The target is pyruvate kinase, the enzyme that catalyzes the last step of glycolysis, from an opisthokont; the sequence shown may be just one domain. The site combines exposed strand edges with neighboring helices and loops, and the binder is an 83-residue miniprotein that presents strands, loops and a helix to it.

Target sequence: MTYNPRPTRAEVSDVANAVLDGADLVMLSGETAKGSYPLEAVQTMAATCELAESVICYAPLFNQLRGLTPWPTDTTETVACAAVSAAAEQNAGAIIVLSKSGHSARLASKYRPAQPIILVTREEQTARQSHLHRGVFPFVYTGDVAAKWDEDVESRIKWGIQQGKKSGLIKSNDPVVIVQGWKGGLGNTNTVRVLIAP

Starting binder: HEINFNIGLQPGVPGYDKKGESKRFYKIFLKFDDVDDAKEVYEAVKDKIKVDLVIDDDGNPFLVILTDDLEKVLKIVKELESQ

Co-folded model of the target and the binder:
Amino acid sequence: MTYNPRPTRAEVSDVANAVLDGADLVMLSGETAKGSYPLEAVQTMAATCELAESVICYAPLFNQLRGLTPWPTDTTETVACAAVSAAAEQNAGAIIVLSKSGHSARLASKYRPAQPIILVTREEQTARQSHLHRGVFPFVYTGDVAAKWDEDVESRIKWGIQQGKKSGLIKSNDPVVIVQGWKGGLGNTNTVRVLIAP
Amino acid sequence: HEINFNIGLQPGVPGYDKKGESKRFYKIFLKFDDVDDAKEVYEAVKDKIKVDLVIDDDGNPFLVILTDDLEKVLKIVKELESQ
């Protein structure tokens, strides 16, 4: 089919509703190698997403998303939720998640922060899978494991901030919210920190 | 051989261009039926745009493109369709 694929008003409403209903991504219907106007369709979808987001009152949305989460939450969910709230209050440039499995980043994404979520992981499979969660930007850290856990954490945070800057997601003096564990290992995410990007 | 893919995106996030001015960044997804097609397109564009090849848990291959310039990316993608 080589027709001009211009979204109708109903199609525009469907994209807006998908964004508001918490879709991680929106796929264009009928877009193929034979499509004649994929640029216009993508530009219309992007503008529709921005318009839908522009009418969101985040505080009520955040409370609604919390209400959908079974209570009481486990530590990882609690920390992810707290980090999103902190990022909103600080008008942070990004949320930086140190995670082997990417679980903390997925949980943060569930609360739909306006900020990018920068995932720092040593696991390539985790990074590949995390691309699919809304607003998650994974980066694979290949640096050596530092002998002291605290030094290793600080090295990953510094590197994550540098990657955010190189990508255009963070600039110097942005508040950034860090999600990390107390010590290494799976399931140890329990800490939120607020920093200023250097 | 005709390569088929569907185009998707995530809502944009705020960011900064090289001048430090506010810009929106987008993730564009090209979903393929065939992993070899995804690899072929990846090899064709990896030096022109910021792209990763991803296979989801169900085995679906995607190219994930990060850009602040939707027009540039889609022109490159359209050129591939017209080959």
């Amino acid at each position: 089919m080589t027709y001009n694929p211009r979204p109708t008003r109903a199609e525009v409403s469907d994209v807006a509703n998908a964004v508001l209903d918490g879709a991680d991504l929106v796929m264009l219907s009928g877009e193929t190698a034979k499509g004649s106007y994929p640029l216009e369709a993508v530009q219309t979808m992007a503008a529709t997403c921005e318009l839908a987001e522009s009418v969101i009152c985040y505080a009520p949305l955040f409370n609604q998303l919390r209400g959908l989460t079974p209570w009481p939450t486990d530590t990882t969910e609690t920390v992810a939720c707290a980090a999103v709230s902190a990022a909103a209050e600080q008008n942070a440039g990004a949320i930086i998640v140190l995670s082997k499995s990417g679980h903390s980043a997925r949980l943060a994404s569930k609360y739909r922060p306006a900020q990018p979520i920068i995932l720092v992981t040593r696991e390539e499979q985790t990074a590949r899978q995390s691309h699919l969660h809304r607003g998650v930007f994974p980066f694979v850290y290949t640096g050596d494991v530092a002998a002291k856990w605290d030094e290793d954490v600080e090295s990953r945070i510094k590197w994550g901030i540098q990657q955010g800057k190189k990508s255009g997601l963070i600039k110097s003096n942005d508040p950034v919210v860090i999600v990390q564990g107390w010590k290494g290992g799976l399931g140890n995410t329990n800490t939120v920190r607020v920093l200023i990007a250097p | 051989h005709e390569i088929n893919f569907n185009i998707g995106l995530q809502p944009g996030v705020p960011g900064y261009d090289k001048k430090g001015e506010s810009k929106r960044f987008y993730k564009i997804f090209l979903k393929f039926d065939d992993v070899d097609d995804a690899k072929e397109v990846y090899e064709a564009v990896k030096d022109k745009i910021k792209v990763d090849l991803v296979i989801d848990d169900d085995g679906n291959p995607f190219l994930v493109i990060l850009t602040d310039d939707l027009e540039k990316v889609l022109k490159i993608v359209k050129e591939l369709e017209s080959q």

All structures here are models, and every effect on binding is a prediction drawn from them, not a measurement. Each round makes substitutions in the incumbent, the best binder so far.

Which is predicted to bind more tightly, the starting design or a variant with L9→M and L74→A? The variant, which becomes the incumbent. On the binder's first strand, M9 keeps leucine's backbone pairing with target V26 and its contact with target M45 and A46. The smaller A74, on the binder's second helix, stays against target L39 and trades V42 for P38. Flexible methionine may fit the nonpolar surface better, but neither substitution can be credited alone.

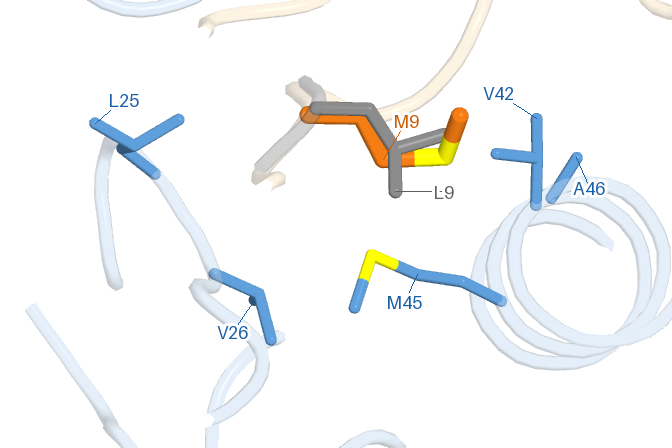
L9→M near target V26, M45 and A46; close-ups show the old side chain in gray, the new in orange and target residues in blue. Dashes in these pictures mark polar contacts in a single prediction; the text goes by what most predictions agree on, which may be fewer bonds.

Can P11→W be regarded as beneficial? No, it is predicted to be detrimental. Proline in this binder loop rests against target C49 and E53. Tryptophan keeps both, reaches target V19, V26 and R134, and hydrogen-bonds to E53. The added contacts do not explain the decline; the large ring may be awkward to accommodate.

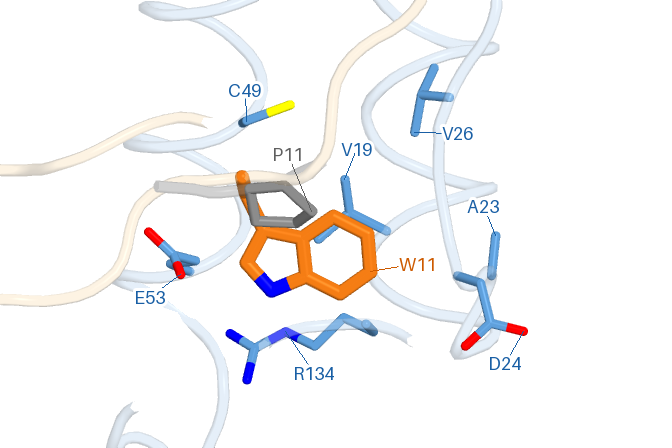
P11→W among target V19, V26, C49, E53 and R134.

Are N6→E, D68→N and V73→A together likely to improve, impair or maintain binding? They likely improve it, and all are carried forward. Strand residue 6 gives up a hydrogen bond to the backbone of target L28, while positions 68 and 73 have no lasting target contact before or after. Elsewhere, binder D57 gains a hydrogen bond to target Q129, and binder K78 and E81 meet target P38. The benefit may be indirect, and its source is unresolved.

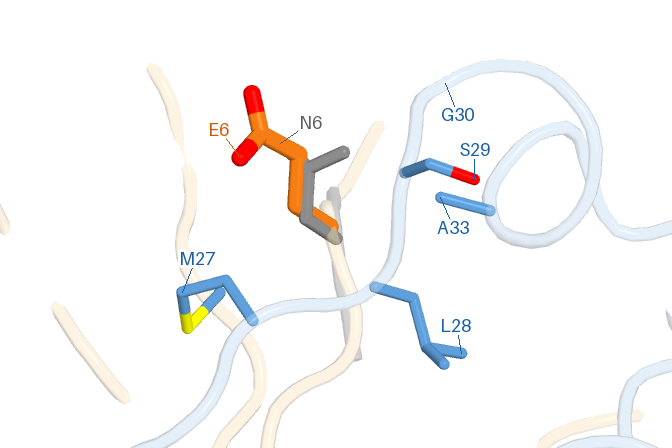
N6→E beside target M27, L28 and A33.

How does P11→G change predicted affinity? It probably lowers it. In the incumbent, proline lies against target V19 and E53, whereas glycine only grazes target C49 and E53. Removing the side chain plausibly leaves a small space unfilled and loosens the loop.

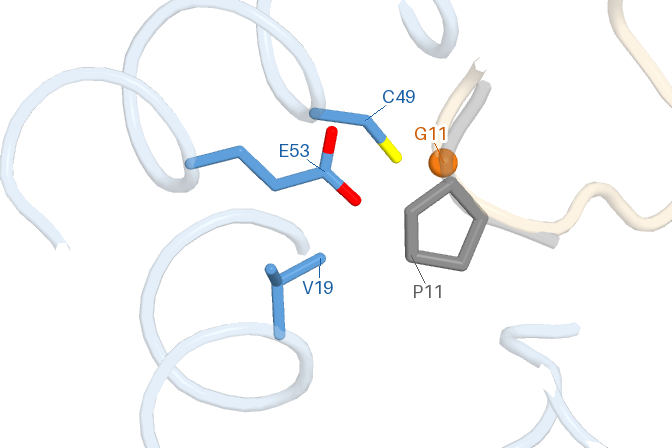
P11→G near target V19, C49 and E53.

Does the K27→R variant lose affinity? Yes, the predicted loss is large. From the binder's third strand, lysine hydrogen-bonds to the backbone of target H131 and V136 and lies against target F137. Arginine does the same and also bonds to the backbone of target H133, but binder Q10 loses its bonds to the backbone of target H131 and G135. The broader charged group may disturb this shared network.

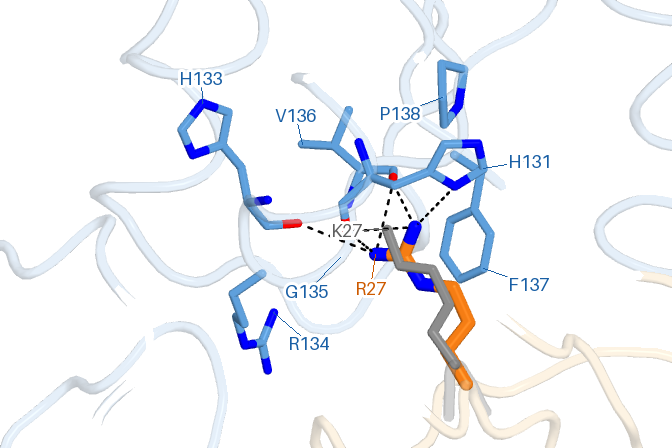
K27→R with target H131, H133, V136 and F137.

Between the incumbent and a variant with G15→L and I28→V, which should bind more tightly? The incumbent, by a wide predicted margin. Glycine on the binder's second strand brushes target G168; leucine makes no stable contact, and neighboring binder Y16 loses its backbone pairing with G168. Position 28 only skims target V42 either way. Distortion of the second strand is a plausible cause, though the substitutions are not separated.

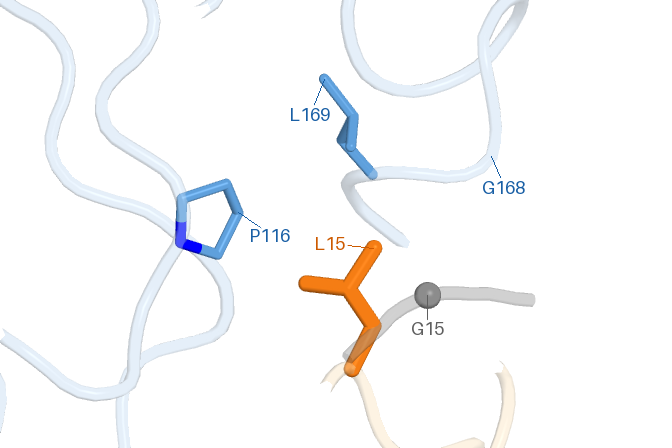
G15→L near target P116, G168 and L169.

Is K27→L beneficial for engaging the target? No, it is predicted to be strongly detrimental. Leucine keeps the contact with target F137 but cannot donate lysine's hydrogen bonds to the backbone of target H131 and V136. Binder Q10 and D52 also lose their bonds to H131. Nonpolar contact alone seems insufficient here.

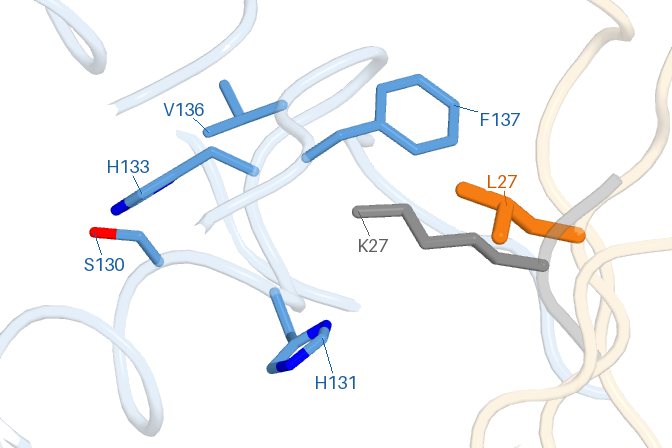
K27→L beside target H131, V136 and F137.

Would I28→L with V64→I improve, impair or maintain binding? The pair likely impairs it. Both strand positions keep their partners: 28 still grazes target V42, and 64 still meets target H131. However, binder F29 and V54 lose contact with H131, and binder D57 loses its bond to target Q129. The larger I64 may displace its neighbors, although L28 could also contribute.

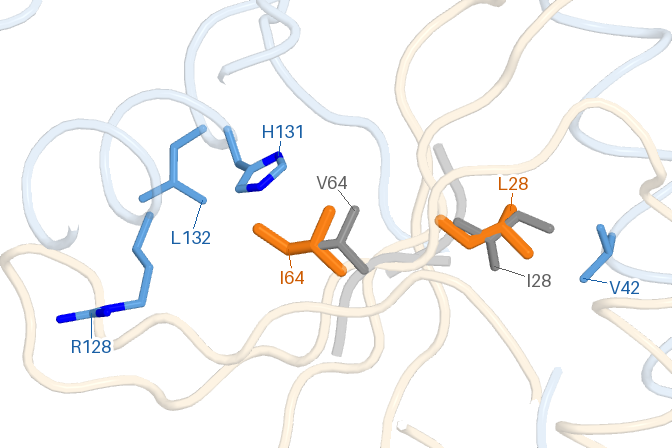
V64→I and I28→L with target V42, R128, H131 and L132.

What does F29→R do to affinity? It probably lowers it sharply. Phenylalanine on the binder's third strand covers target L25, H131 and L132. Arginine retains only L132, adding a hydrogen bond to its backbone, while binder Q10 loses backbone bonds to target H131 and L132. This largely nonpolar patch appears to suit a ring better than a charge.

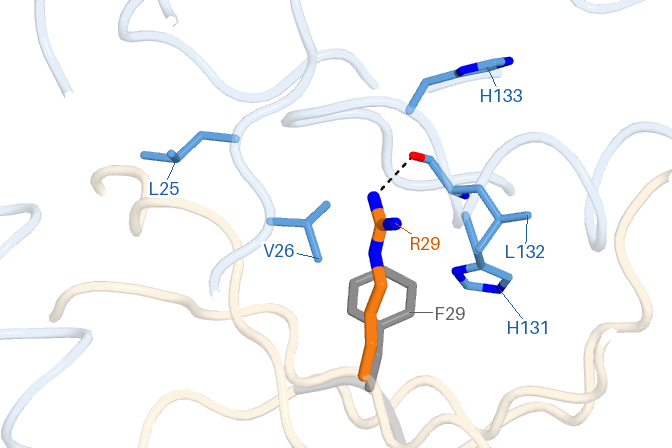
F29→R near target L25, H131 and L132.

Does a variant with M9→H, Y16→K and D57→N lose affinity? Yes, a great deal in the prediction. H9 keeps the pairing with target V26 and the contacts with M45 and A46. K16 loses all that tyrosine provides: backbone pairing with target G168, contact with target L169, I170 and K171, and a hydrogen bond to target D174. In a binder loop, N57 drops the bond to target Q129. Position 16 changes most, but the blame cannot be divided.

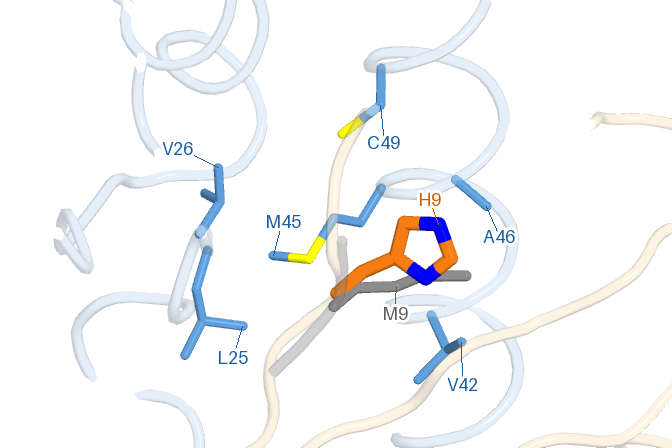
M9→H beside target V26, M45 and A46.

Set P11→V against the incumbent: which is expected to bind more tightly? Neither; they look equivalent, so proline stays. Valine preserves the contacts with target V19 and E53 and adds target R134. Given the results for glycine and tryptophan, a compact nonpolar side chain seems to matter more than proline's ring itself.

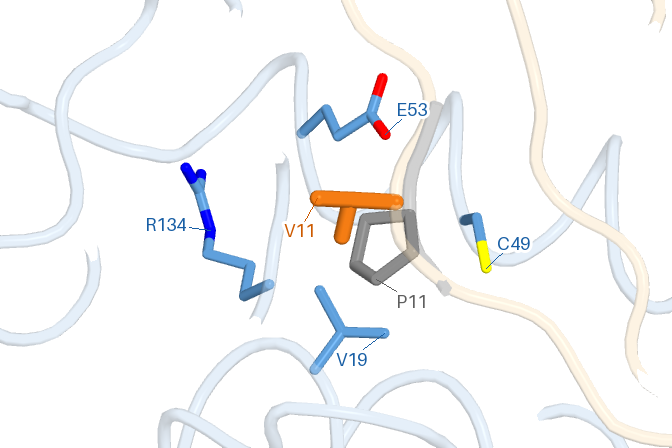
P11→V with target V19, C49, E53 and R134.

Can Y16→S be counted as beneficial? No, the models find it highly detrimental. Serine has a hydroxyl but lacks tyrosine's reach and flat surface, and it holds none of the contacts with target G168 through K171 or D174. Even the backbone pairing disappears, suggesting that the ring secures the binder's second strand against this target loop.

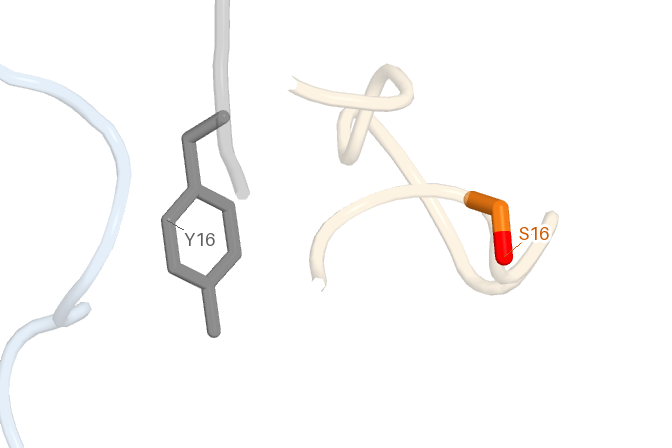
Y16→S, with the old binder laid onto the new pose and no target residue close enough to be drawn.

Is K31→Q likely to improve, impair or maintain binding? It likely improves it, and the variant becomes the incumbent. Lysine on the binder's third strand leans on target M27; glutamine instead hydrogen-bonds to target R9. A neutral amide can accept a bond from arginine, whereas lysine would repel it, which may account for the gain.

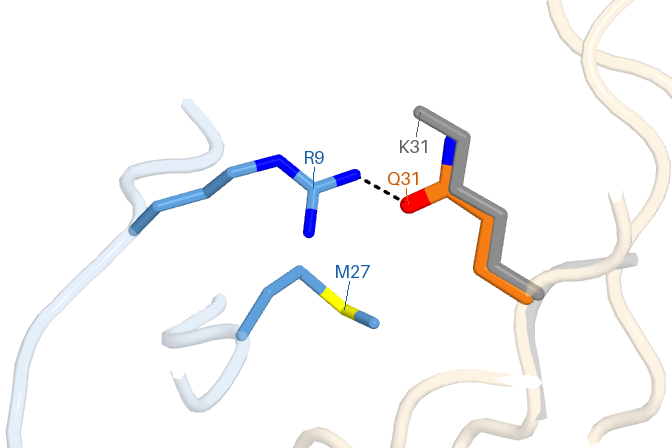
K31→Q near target R9 and M27.

How does L70→N affect affinity? It probably lowers it. Leucine on the binder's second helix sits against target V42, while asparagine makes only glancing contact with V42 and A46. Binder M9 also loses touch with V42. A polar amide seems poorly matched to this nonpolar face of the target helix.

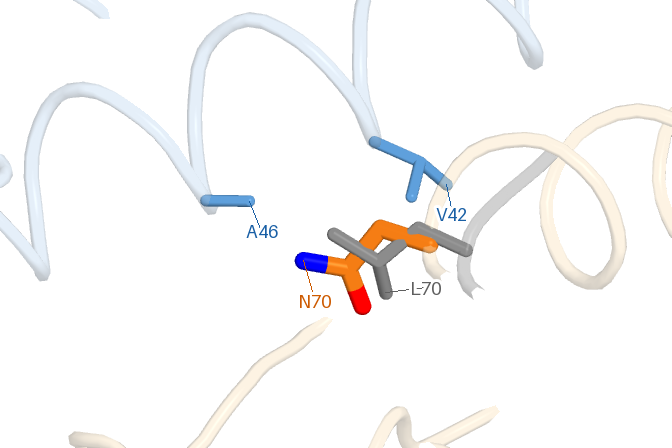
L70→N beside target V42 and A46.

Is affinity lost with K27→W, D57→E and A74→F? Yes, and the computed drop is steep. W27 lies against target G135 and F137 without lysine's backbone hydrogen bonds. E57 exchanges the bond to target Q129 for contact with target N4, and F74 adds target V42 to its contact with L39. The other replacements of K27 make that position the leading suspect, though it is not isolated here.

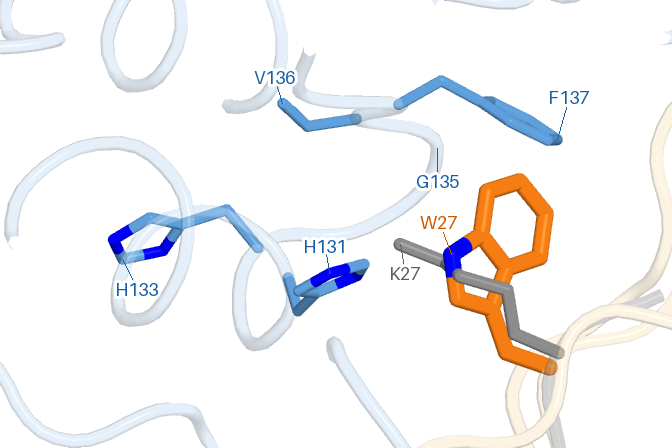
K27→W among target H131, G135, V136 and F137.

Which should bind more tightly, the incumbent or a variant with S22→K, L66→V and V77→I? Neither; their predicted binding is about equal, and the incumbent stays. Position 22 makes no lasting target contact as either residue. On the binder's fifth strand, the shorter V66 keeps target F137 but lets go of H131, while helix residue 77 still meets target P38. Keeping the contacting side chains nonpolar may explain the tolerance.

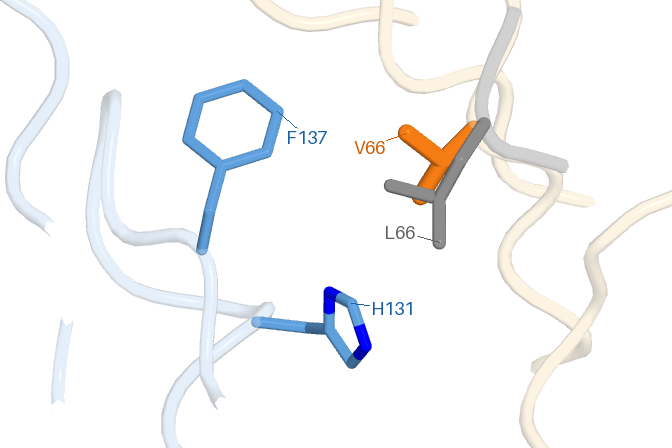
L66→V near target H131 and F137.

Can E6→S, M9→V and E81→I be considered beneficial together? No, they are predicted to be detrimental. E6, which in the incumbent forms a salt bridge with target R9, loses that bridge as serine. V9 keeps the pairing with target V26 and contact with M45, but no longer reaches target V42 or A46. Helix position 81 remains marginal. The lost charge, the shorter side chain or both could be responsible.

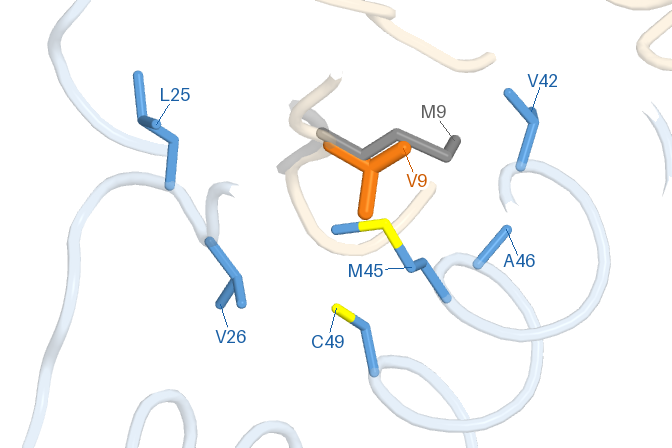
M9→V with target V26, V42, M45 and A46.

Would F25→I, L66→V and V77→I improve, impair or maintain binding? They likely maintain it, so none is adopted. On the binder's third strand, I25 keeps phenylalanine's contacts with target F137 and L169 and adds G168. V66 again gives up target H131, and I77 stays against target P38. In this combination, position 25 seems not to need an aromatic ring.

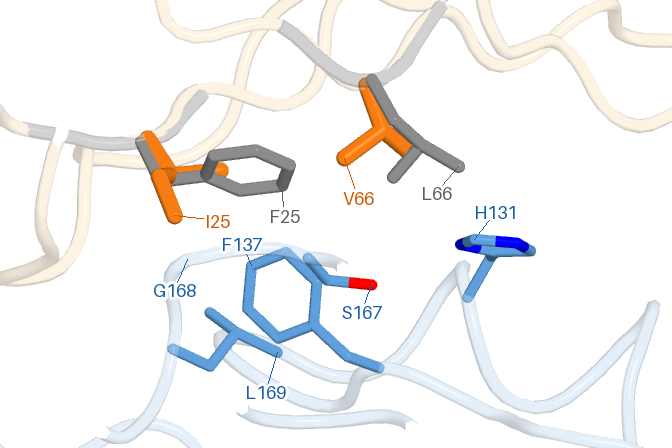
F25→I and L66→V near target H131, F137, G168 and L169.

The best design overall is the incumbent from round 13, carrying N6→E, L9→M, K31→Q, D68→N, V73→A and L74→A. It is predicted to bind far better than the starting design, and its interface is modeled with confidence.

Final binder: HEINFEIGMQPGVPGYDKKGESKRFYKIFLQFDDVDDAKEVYEAVKDKIKVDLVIDDDGNPFLVILTNDLEKAAKIVKELESQ

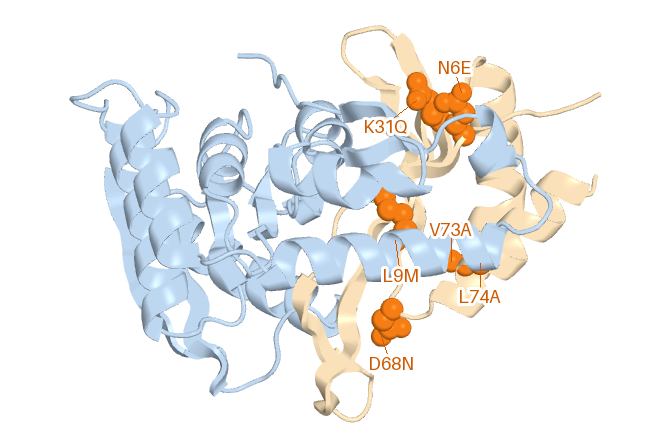
The final complex, with the target in pale blue, the binder in pale orange and the side chains that differ from the start as orange spheres.

What, then, does this target want from a binder? The predictions favor backbone pairing of binder I7 and M9 with target L28 and V26, and of binder Y16 with target G168. The clearest side-chain preferences are tyrosine at 16 against the target loop around L169, lysine at 27 bonding to the backbone of target H131 and V136, and phenylalanine at 29 over target L25, H131 and L132. Binder Q10, never itself substituted, bonds to the same region and loses hydrogen bonds in many of the poorest variants.

The models also favor compact proline or valine at 11, leucine at 70 against target V42, and glutamine at 31 facing target R9. Glutamate at 6, methionine at 9 and glycine at 15 are worth keeping, though the evidence comes only from combined substitutions. Positions 25, 66 and 77 appear to tolerate the nonpolar swaps tried.

The predictions argue against replacing K27, even with arginine, removing the rings at 16 or 29, making 70 polar, or making 11 very small or very large. Extra contacts at one position are no assurance of tighter predicted binding, particularly when neighboring residues lose theirs.